Engineer: The target is addiction module toxin RelE from the Patescibacteria group: MNLSYTPQAVKQIQKLPQAEKKKVIRKLELLVTDPKVGKPLKGELEGLYSLRAWPYRIIYKIKSSTIIIYSVAHRQSAYRK

The starting antibody Fv is: VH: QVQLQESGPGLVKPSETLSLTCTVSGFSVSSYNLHWVRQAPGKGLEWLGVIYPSGETNYNTPFTSRLTISVDTSKNQFSLKLSSVTAADTAVYYCARHSGIVIAHWGQGTLVTVSS VL: EIVLTQSPDFQSVTPKEKVTITCRASQSVIFNLHWYQQKPDQSPKLLIKHVFDPMSGIPSRFSGSGSGTDFTLTINSLEAEDAATYYCQQNLAYPYTFGQGTKLEIK

This is the structural model for those sequences.
């Protein structure tokens, strides 16, 4: 599986403290080997997945051989696409 | 334990097809992203492309019309074909596999010379 | 396409000295910047992944720093075995790209 990033995800990850970036990296490595490890979202966010990297969540979509990282945000705001 | 090894002809004539095989051990070709990278003599590394477990590929822009990467699961091998070669395609060719999201396992490399 | 520009292209260094190699990306690659070492007639070896994370077995004298567009590989006390060419590589976006390389020689 390949990773791609939305412009929003790039900005959000860039702003993270180094320790939080390292947590996100570990979760992204997990996604490449197990893309469905996150929880599938419902309602307006149907078709997306959420994976915890506490206190942040990684919102992503699986499309063909690519995992598209939509956002990496604090859990309180993670679901605003 | 993870090993990759390139094989194929060391000399290819201009306008013909360069064909290389990567034989792997310690993992299945069907389970990982598999890459080809080359290095012209005295030059830097150039990423050529990748094949995913799904069979989908992504090729570096200059190679999209000439490059084919494929997998033979029965032999646990993957291959590169580069058509219409010129002297500019003379290089050491490496096959490689990712670990996590980063290319981490490399073959020993094989030199291919394009010459009449 | 993301261009990686390394500096310097070549450096002749004395053992025990601190060496720094820089890599500048034409646009942000966040943490998707990795460092490889290539000794003569050998395949590349992944040294540091994700800017900061050394691979298992890499000597502690190697470290990486930076973020976004500006990155540095540091060798704190150079040893003779560190004579090699060093490449940065990005995997944020296809096509994956490498810097042009930095060759280190021992004086």

Analyst: All structures and outcomes here are computed predictions, untested by experiment.

Engineer: Numbering each chain sequentially, the first edit is light Phe52 to Tyr, in CDR-L2. The Phe rests against target Gln18. What happens?

Analyst: Predicted affinity is about the same, so the starting design remains the reference. Tyr touches target Gln18 and Lys22, but its hydroxyl appears to add little.

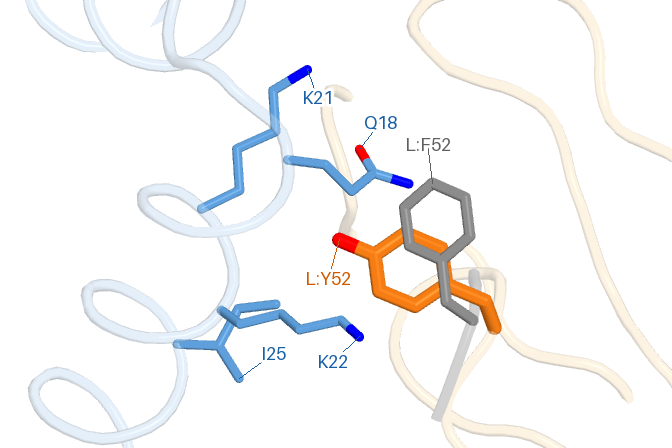
Light Phe52 to Tyr, with the old side chain gray, the new one orange, and target Gln18, Lys21, Lys22 and Ile25 blue. These views use one predicted model apiece and draw its polar contacts as dashes; some don't hold up in repeat predictions, and the text doesn't count them.

Engineer: Heavy Glu56 in CDR-H2 hydrogen-bonds to target Ser64 and Ser65, including the latter's backbone. What about Glu56 to Thr?

Analyst: That is predicted to diminish binding greatly, and Glu stays. The design has no reliable docked position, but Thr is probably too short to replace a carboxylate that accepts several hydrogen bonds from this loop.

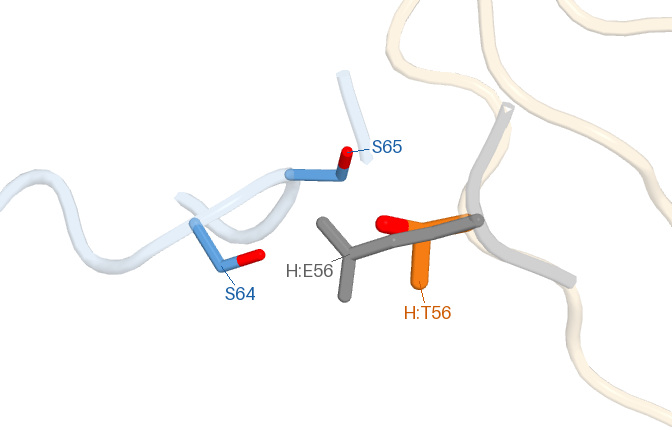
Heavy Glu56 to Thr, laid onto the reference pose beside target Ser64 and Ser65.

Engineer: And light Tyr94 to Leu, in CDR-L3? The Tyr lies against target Asn2 and hydrogen-bonds to it.

Analyst: Predicted affinity is higher, making this the reference. Leu only grazes Asn2, and light Ser67 loses its hydrogen bond to target Gln14, so the contacts don't explain the gain. Perhaps a smaller nonpolar residue fits the antibody loop better.

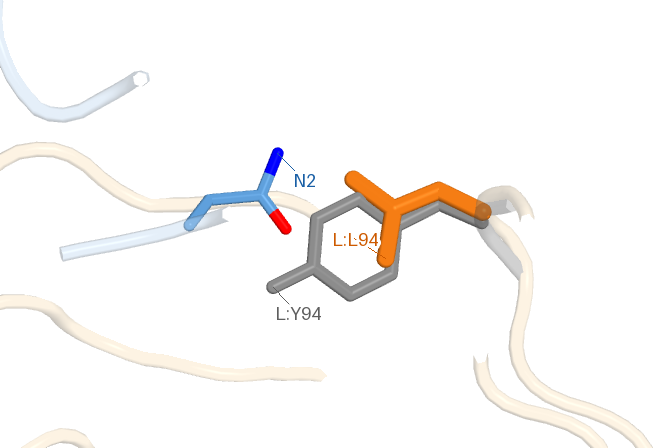
Light Tyr94 to Leu beside target Asn2.

Engineer: Heavy Ile101 in CDR-H3 touches target Leu3, Glu29 and Val32. How does Ile101 to Leu fare?

Analyst: It is predicted to boost binding and joins the reference. Leu keeps those contacts and adds target Leu28. Branching farther from the backbone likely lets it settle better between the target's strand and helix.

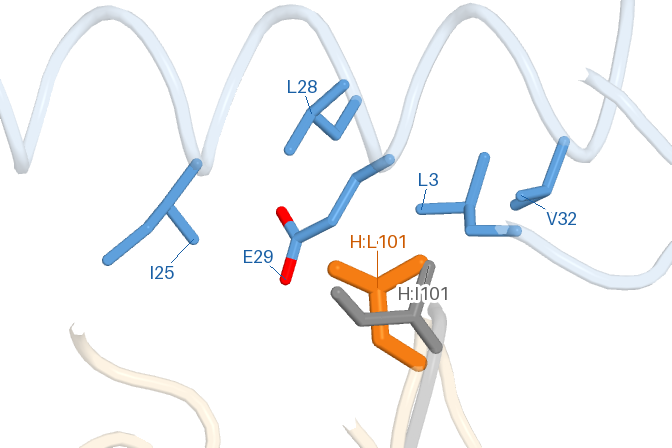
Heavy Ile101 to Leu among target Leu3, Ile25, Leu28, Glu29 and Val32.

Engineer: Light Leu94 just brushes target Asn2. What does Leu94 to Thr do?

Analyst: Predicted affinity is much lower, so Leu remains. Thr makes no consistent target contact. With so little contact to lose, the cause may lie within the antibody, where a polar residue branching close to the backbone could unsettle the loop.

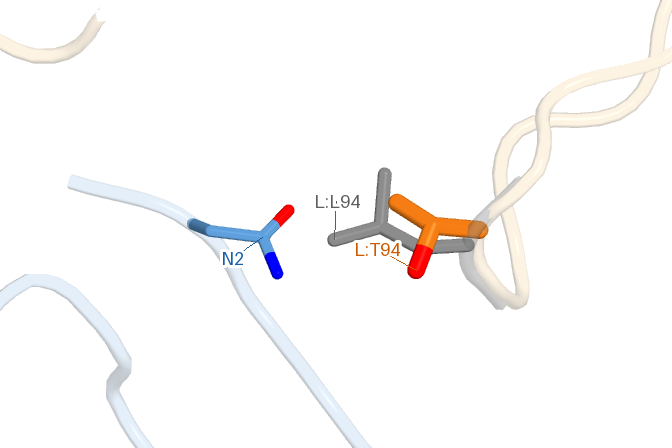
Light Leu94 to Thr near target Asn2.

Engineer: What about heavy Leu101 to Val? The Leu sits against target Leu3, Leu28, Glu29 and Val32.

Analyst: This edit is predicted to diminish binding sharply and is dropped. Val retains Leu3 and Val32 but loses Leu28 and Glu29, although light His50 now touches Glu29. Since Ile, Leu and Val are all hydrophobic, reach and shape probably separate them.

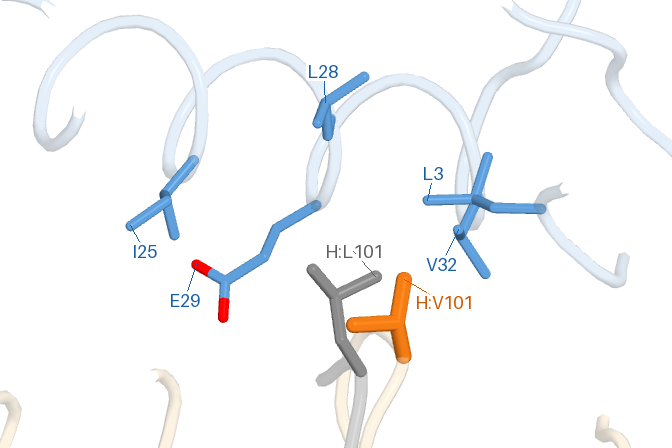
Heavy Leu101 to Val among target Leu3, Ile25, Leu28, Glu29 and Val32.

Engineer: Suppose the edit is light Leu94 to Asn, at that glancing contact with target Asn2?

Analyst: Predicted affinity is lower, and the reference keeps Leu. The new side chain also hardly meets target Asn2, while light Tyr96 loses its hydrogen bond to that residue. Asn resembles Leu in outline but is polar, suggesting that nonpolar character helps organize this loop.

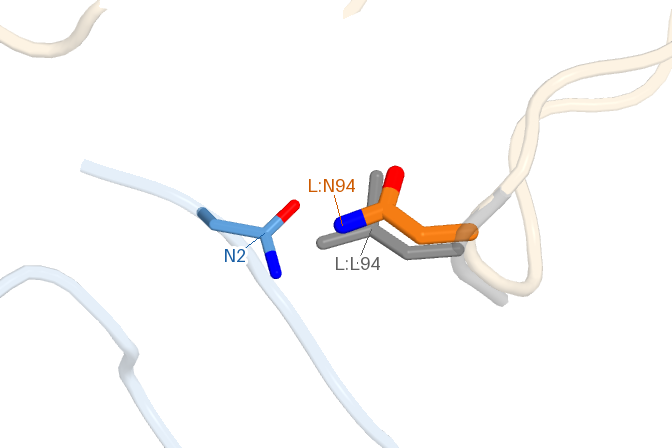
Light Leu94 to Asn next to target Asn2.

Engineer: Light Ile30 in CDR-L1 leans on target Val10 and Ile13. How does Ile30 to Asp compare?

Analyst: Its predicted affinity is far lower, so Ile stays. No dependable binding arrangement emerges. A charge facing this hydrophobic stretch of helix would likely have to shed water without gaining a partner.

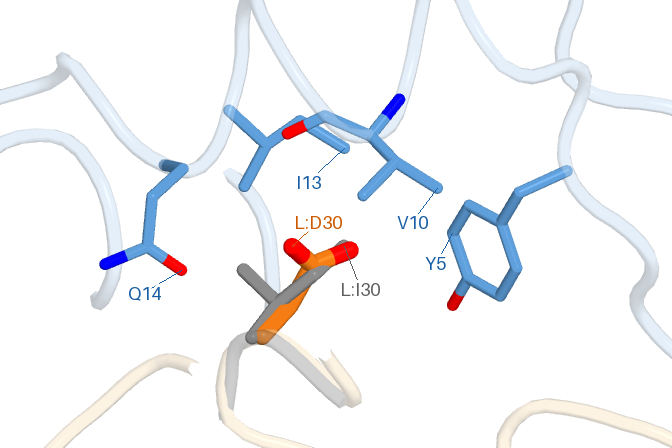
Light Ile30 to Asp, laid onto the reference pose near target Tyr5, Val10, Ile13 and Gln14.

Engineer: In the current reference, light Phe52 contacts target Gln18 and Lys22. What comes of Phe52 to Trp?

Analyst: It is predicted to boost binding greatly, and this design becomes the reference. Trp keeps both contacts and extends to target Lys21. Its broad double ring probably covers the hydrocarbon stems of the lysines in a way that neither Phe nor Tyr can.

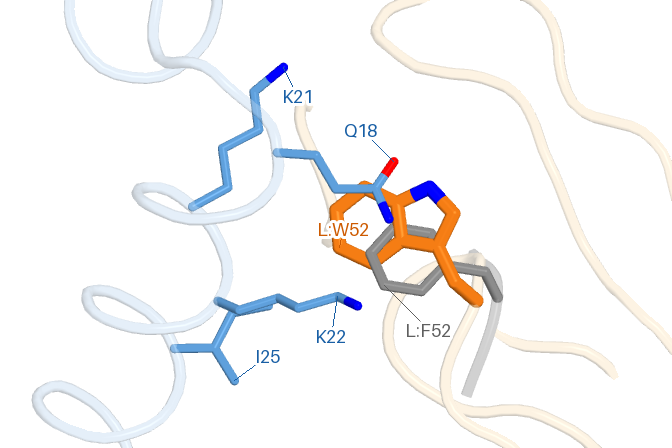
Light Phe52 to Trp beside target Gln18, Lys21, Lys22 and Ile25.

Engineer: Light Ile30 now touches target Tyr5, Val10, Ile13 and Gln14. What about Ile30 to Val?

Analyst: The edit is predicted to diminish binding and isn't kept. Val reaches only Val10 and Ile13. Light Leu92 picks up target Val10, but light Trp52 loses target Lys21. The patch seems to need Ile's bulk as well as its hydrophobicity.

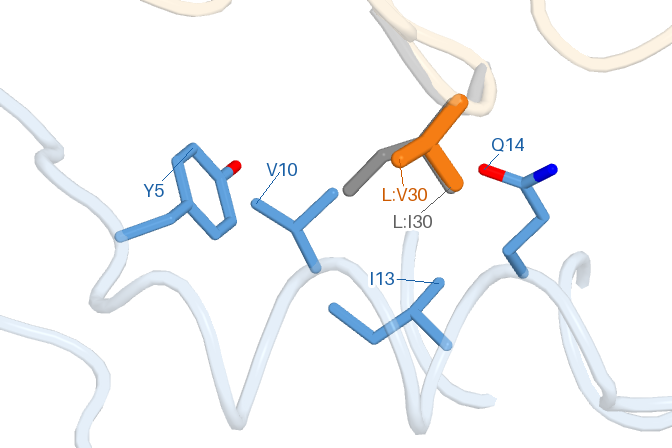
Light Ile30 to Val with target Tyr5, Val10, Ile13 and Gln14.

Engineer: And light Tyr96 to Trp, in CDR-L3, where the Tyr hydrogen-bonds to target Asn2?

Analyst: Predicted affinity hardly moves, and the reference stands. Trp gives up the bond and only skims target Asn2 and Leu3. Either that bond contributes little or the larger ring compensates for it.

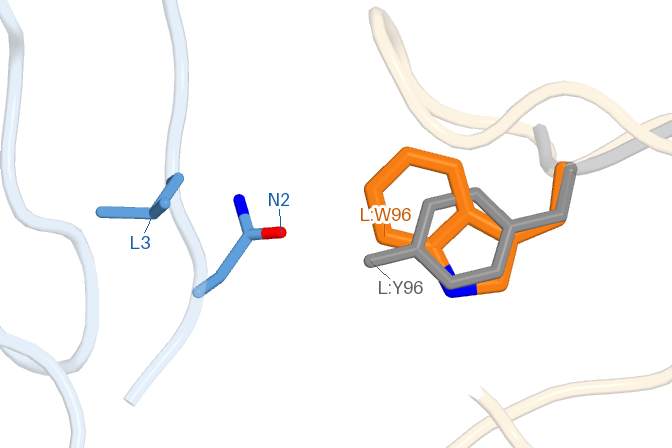
Light Tyr96 to Trp near target Asn2 and Leu3.

Engineer: Light His50 in CDR-L2 rests on target Ile25. What is the effect of His50 to Ala?

Analyst: Predicted affinity is much lower, so His is retained. Ala scarcely reaches Ile25. Removing the ring likely leaves a gap against the target helix.

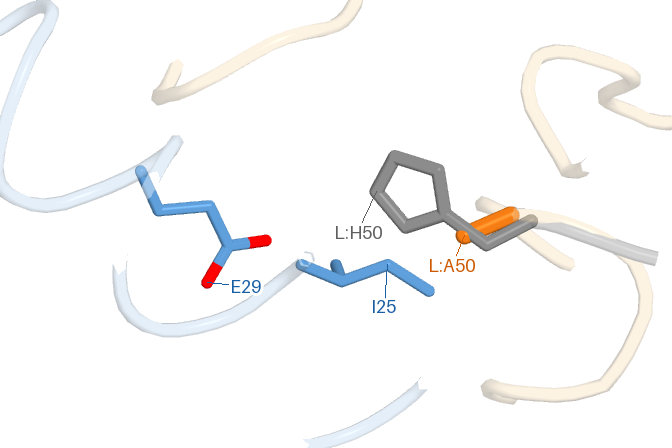
Light His50 to Ala beside target Ile25 and Glu29.

Engineer: How about light Leu92 to Ile, in CDR-L3? The Leu lies against target Tyr5.

Analyst: Binding is predicted to be essentially unchanged, and Leu stays. Ile meets Tyr5 too, so this contact appears to tolerate a shift in branching.

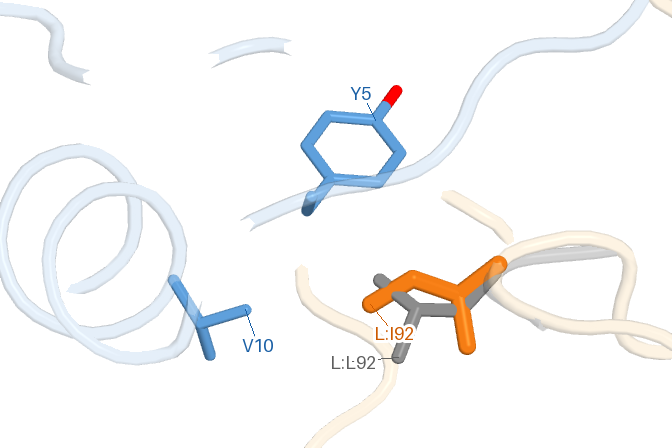
Light Leu92 to Ile near target Tyr5 and Val10.

Engineer: Light Ser28 in CDR-L1 hydrogen-bonds to target Gln14. What follows from Ser28 to Gly?

Analyst: Predicted affinity is similar, leaving the reference as it is. Gly loses the bond and only brushes target Val10. The bond may be worth little because water can satisfy the same groups.

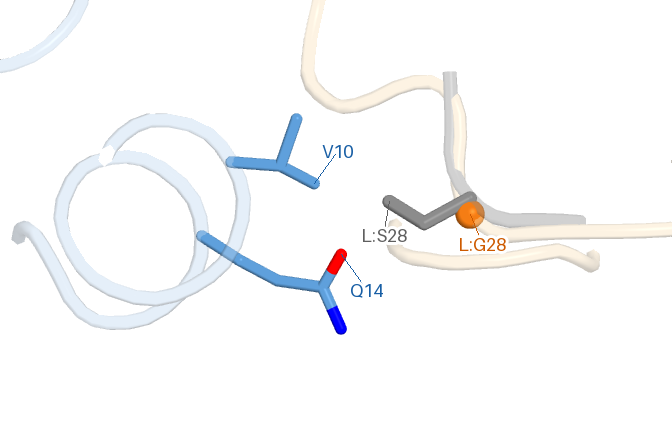
Light Ser28 to Gly with target Val10 and Gln14.

Engineer: At the contact with target Tyr5, what does light Leu92 to Asn do?

Analyst: It leaves predicted affinity about level and isn't carried forward. Asn still lies against Tyr5, and light Asn32 now touches and hydrogen-bonds to that tyrosine. This may offset the lost hydrophobic surface, or the position may simply be permissive.

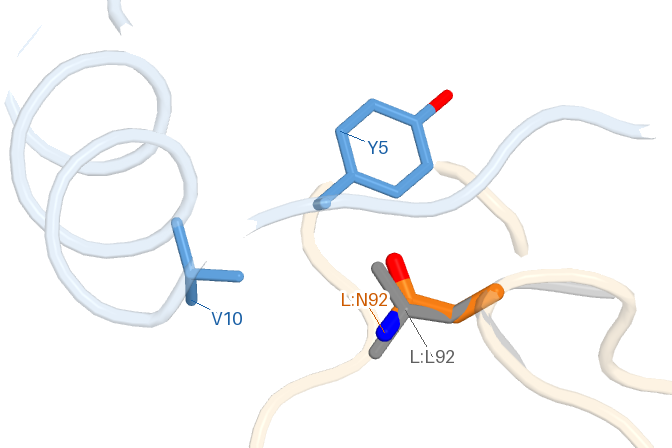
Light Leu92 to Asn beside target Tyr5 and Val10.

Engineer: Which design is best overall?

Analyst: The one combining light Tyr94 to Leu, heavy Ile101 to Leu and light Phe52 to Trp. Its predicted affinity is far higher than the starting design's, and its interface is modelled with confidence. Its sequence is: VH: QVQLQESGPGLVKPSETLSLTCTVSGFSVSSYNLHWVRQAPGKGLEWLGVIYPSGETNYNTPFTSRLTISVDTSKNQFSLKLSSVTAADTAVYYCARHSGLVIAHWGQGTLVTVSS VL: EIVLTQSPDFQSVTPKEKVTITCRASQSVIFNLHWYQQKPDQSPKLLIKHVWDPMSGIPSRFSGSGSGTDFTLTINSLEAEDAATYYCQQNLALPYTFGQGTKLEIK

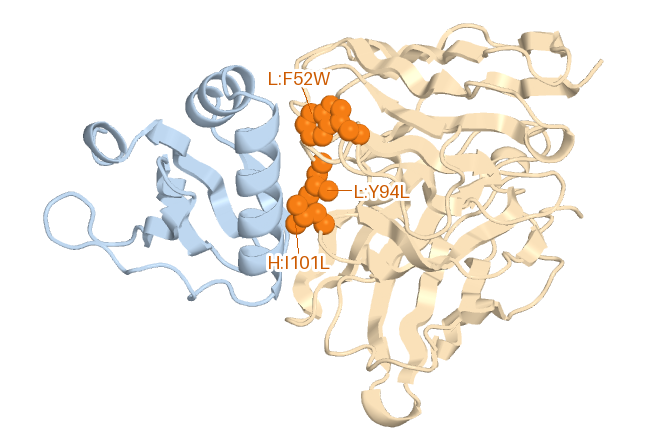
The whole final complex, with the target pale blue, the antibody pale orange, and side chains that differ from the start as orange spheres.

Engineer: What does this target want from a binder?

Analyst: The predictions favor side chains that fill out the surface of the target's helices. That means Leu at heavy 101 to reach target Leu28, Ile at light 30 against target Val10 and Ile13, the ring of light His50 on target Ile25, and a broad Trp at light 52 across target Gln18, Lys21 and Lys22. Light Phe31 also lies on these helices, and light Lys49 forms a salt bridge with target Glu29, though no edit tests either.

Away from the helices, the predictions favor the long, acidic heavy Glu56 at the target's Ser64 and Ser65 loop, and nonpolar Leu at light 94, despite its slight contact. Light 28, 92 and 96 tolerate the edits tried, so a modelled hydrogen bond is not always essential. The predictions argue against shorter side chains at heavy 56, heavy 101, light 30 and light 50, a negative charge at light 30, and small polar residues at light 94.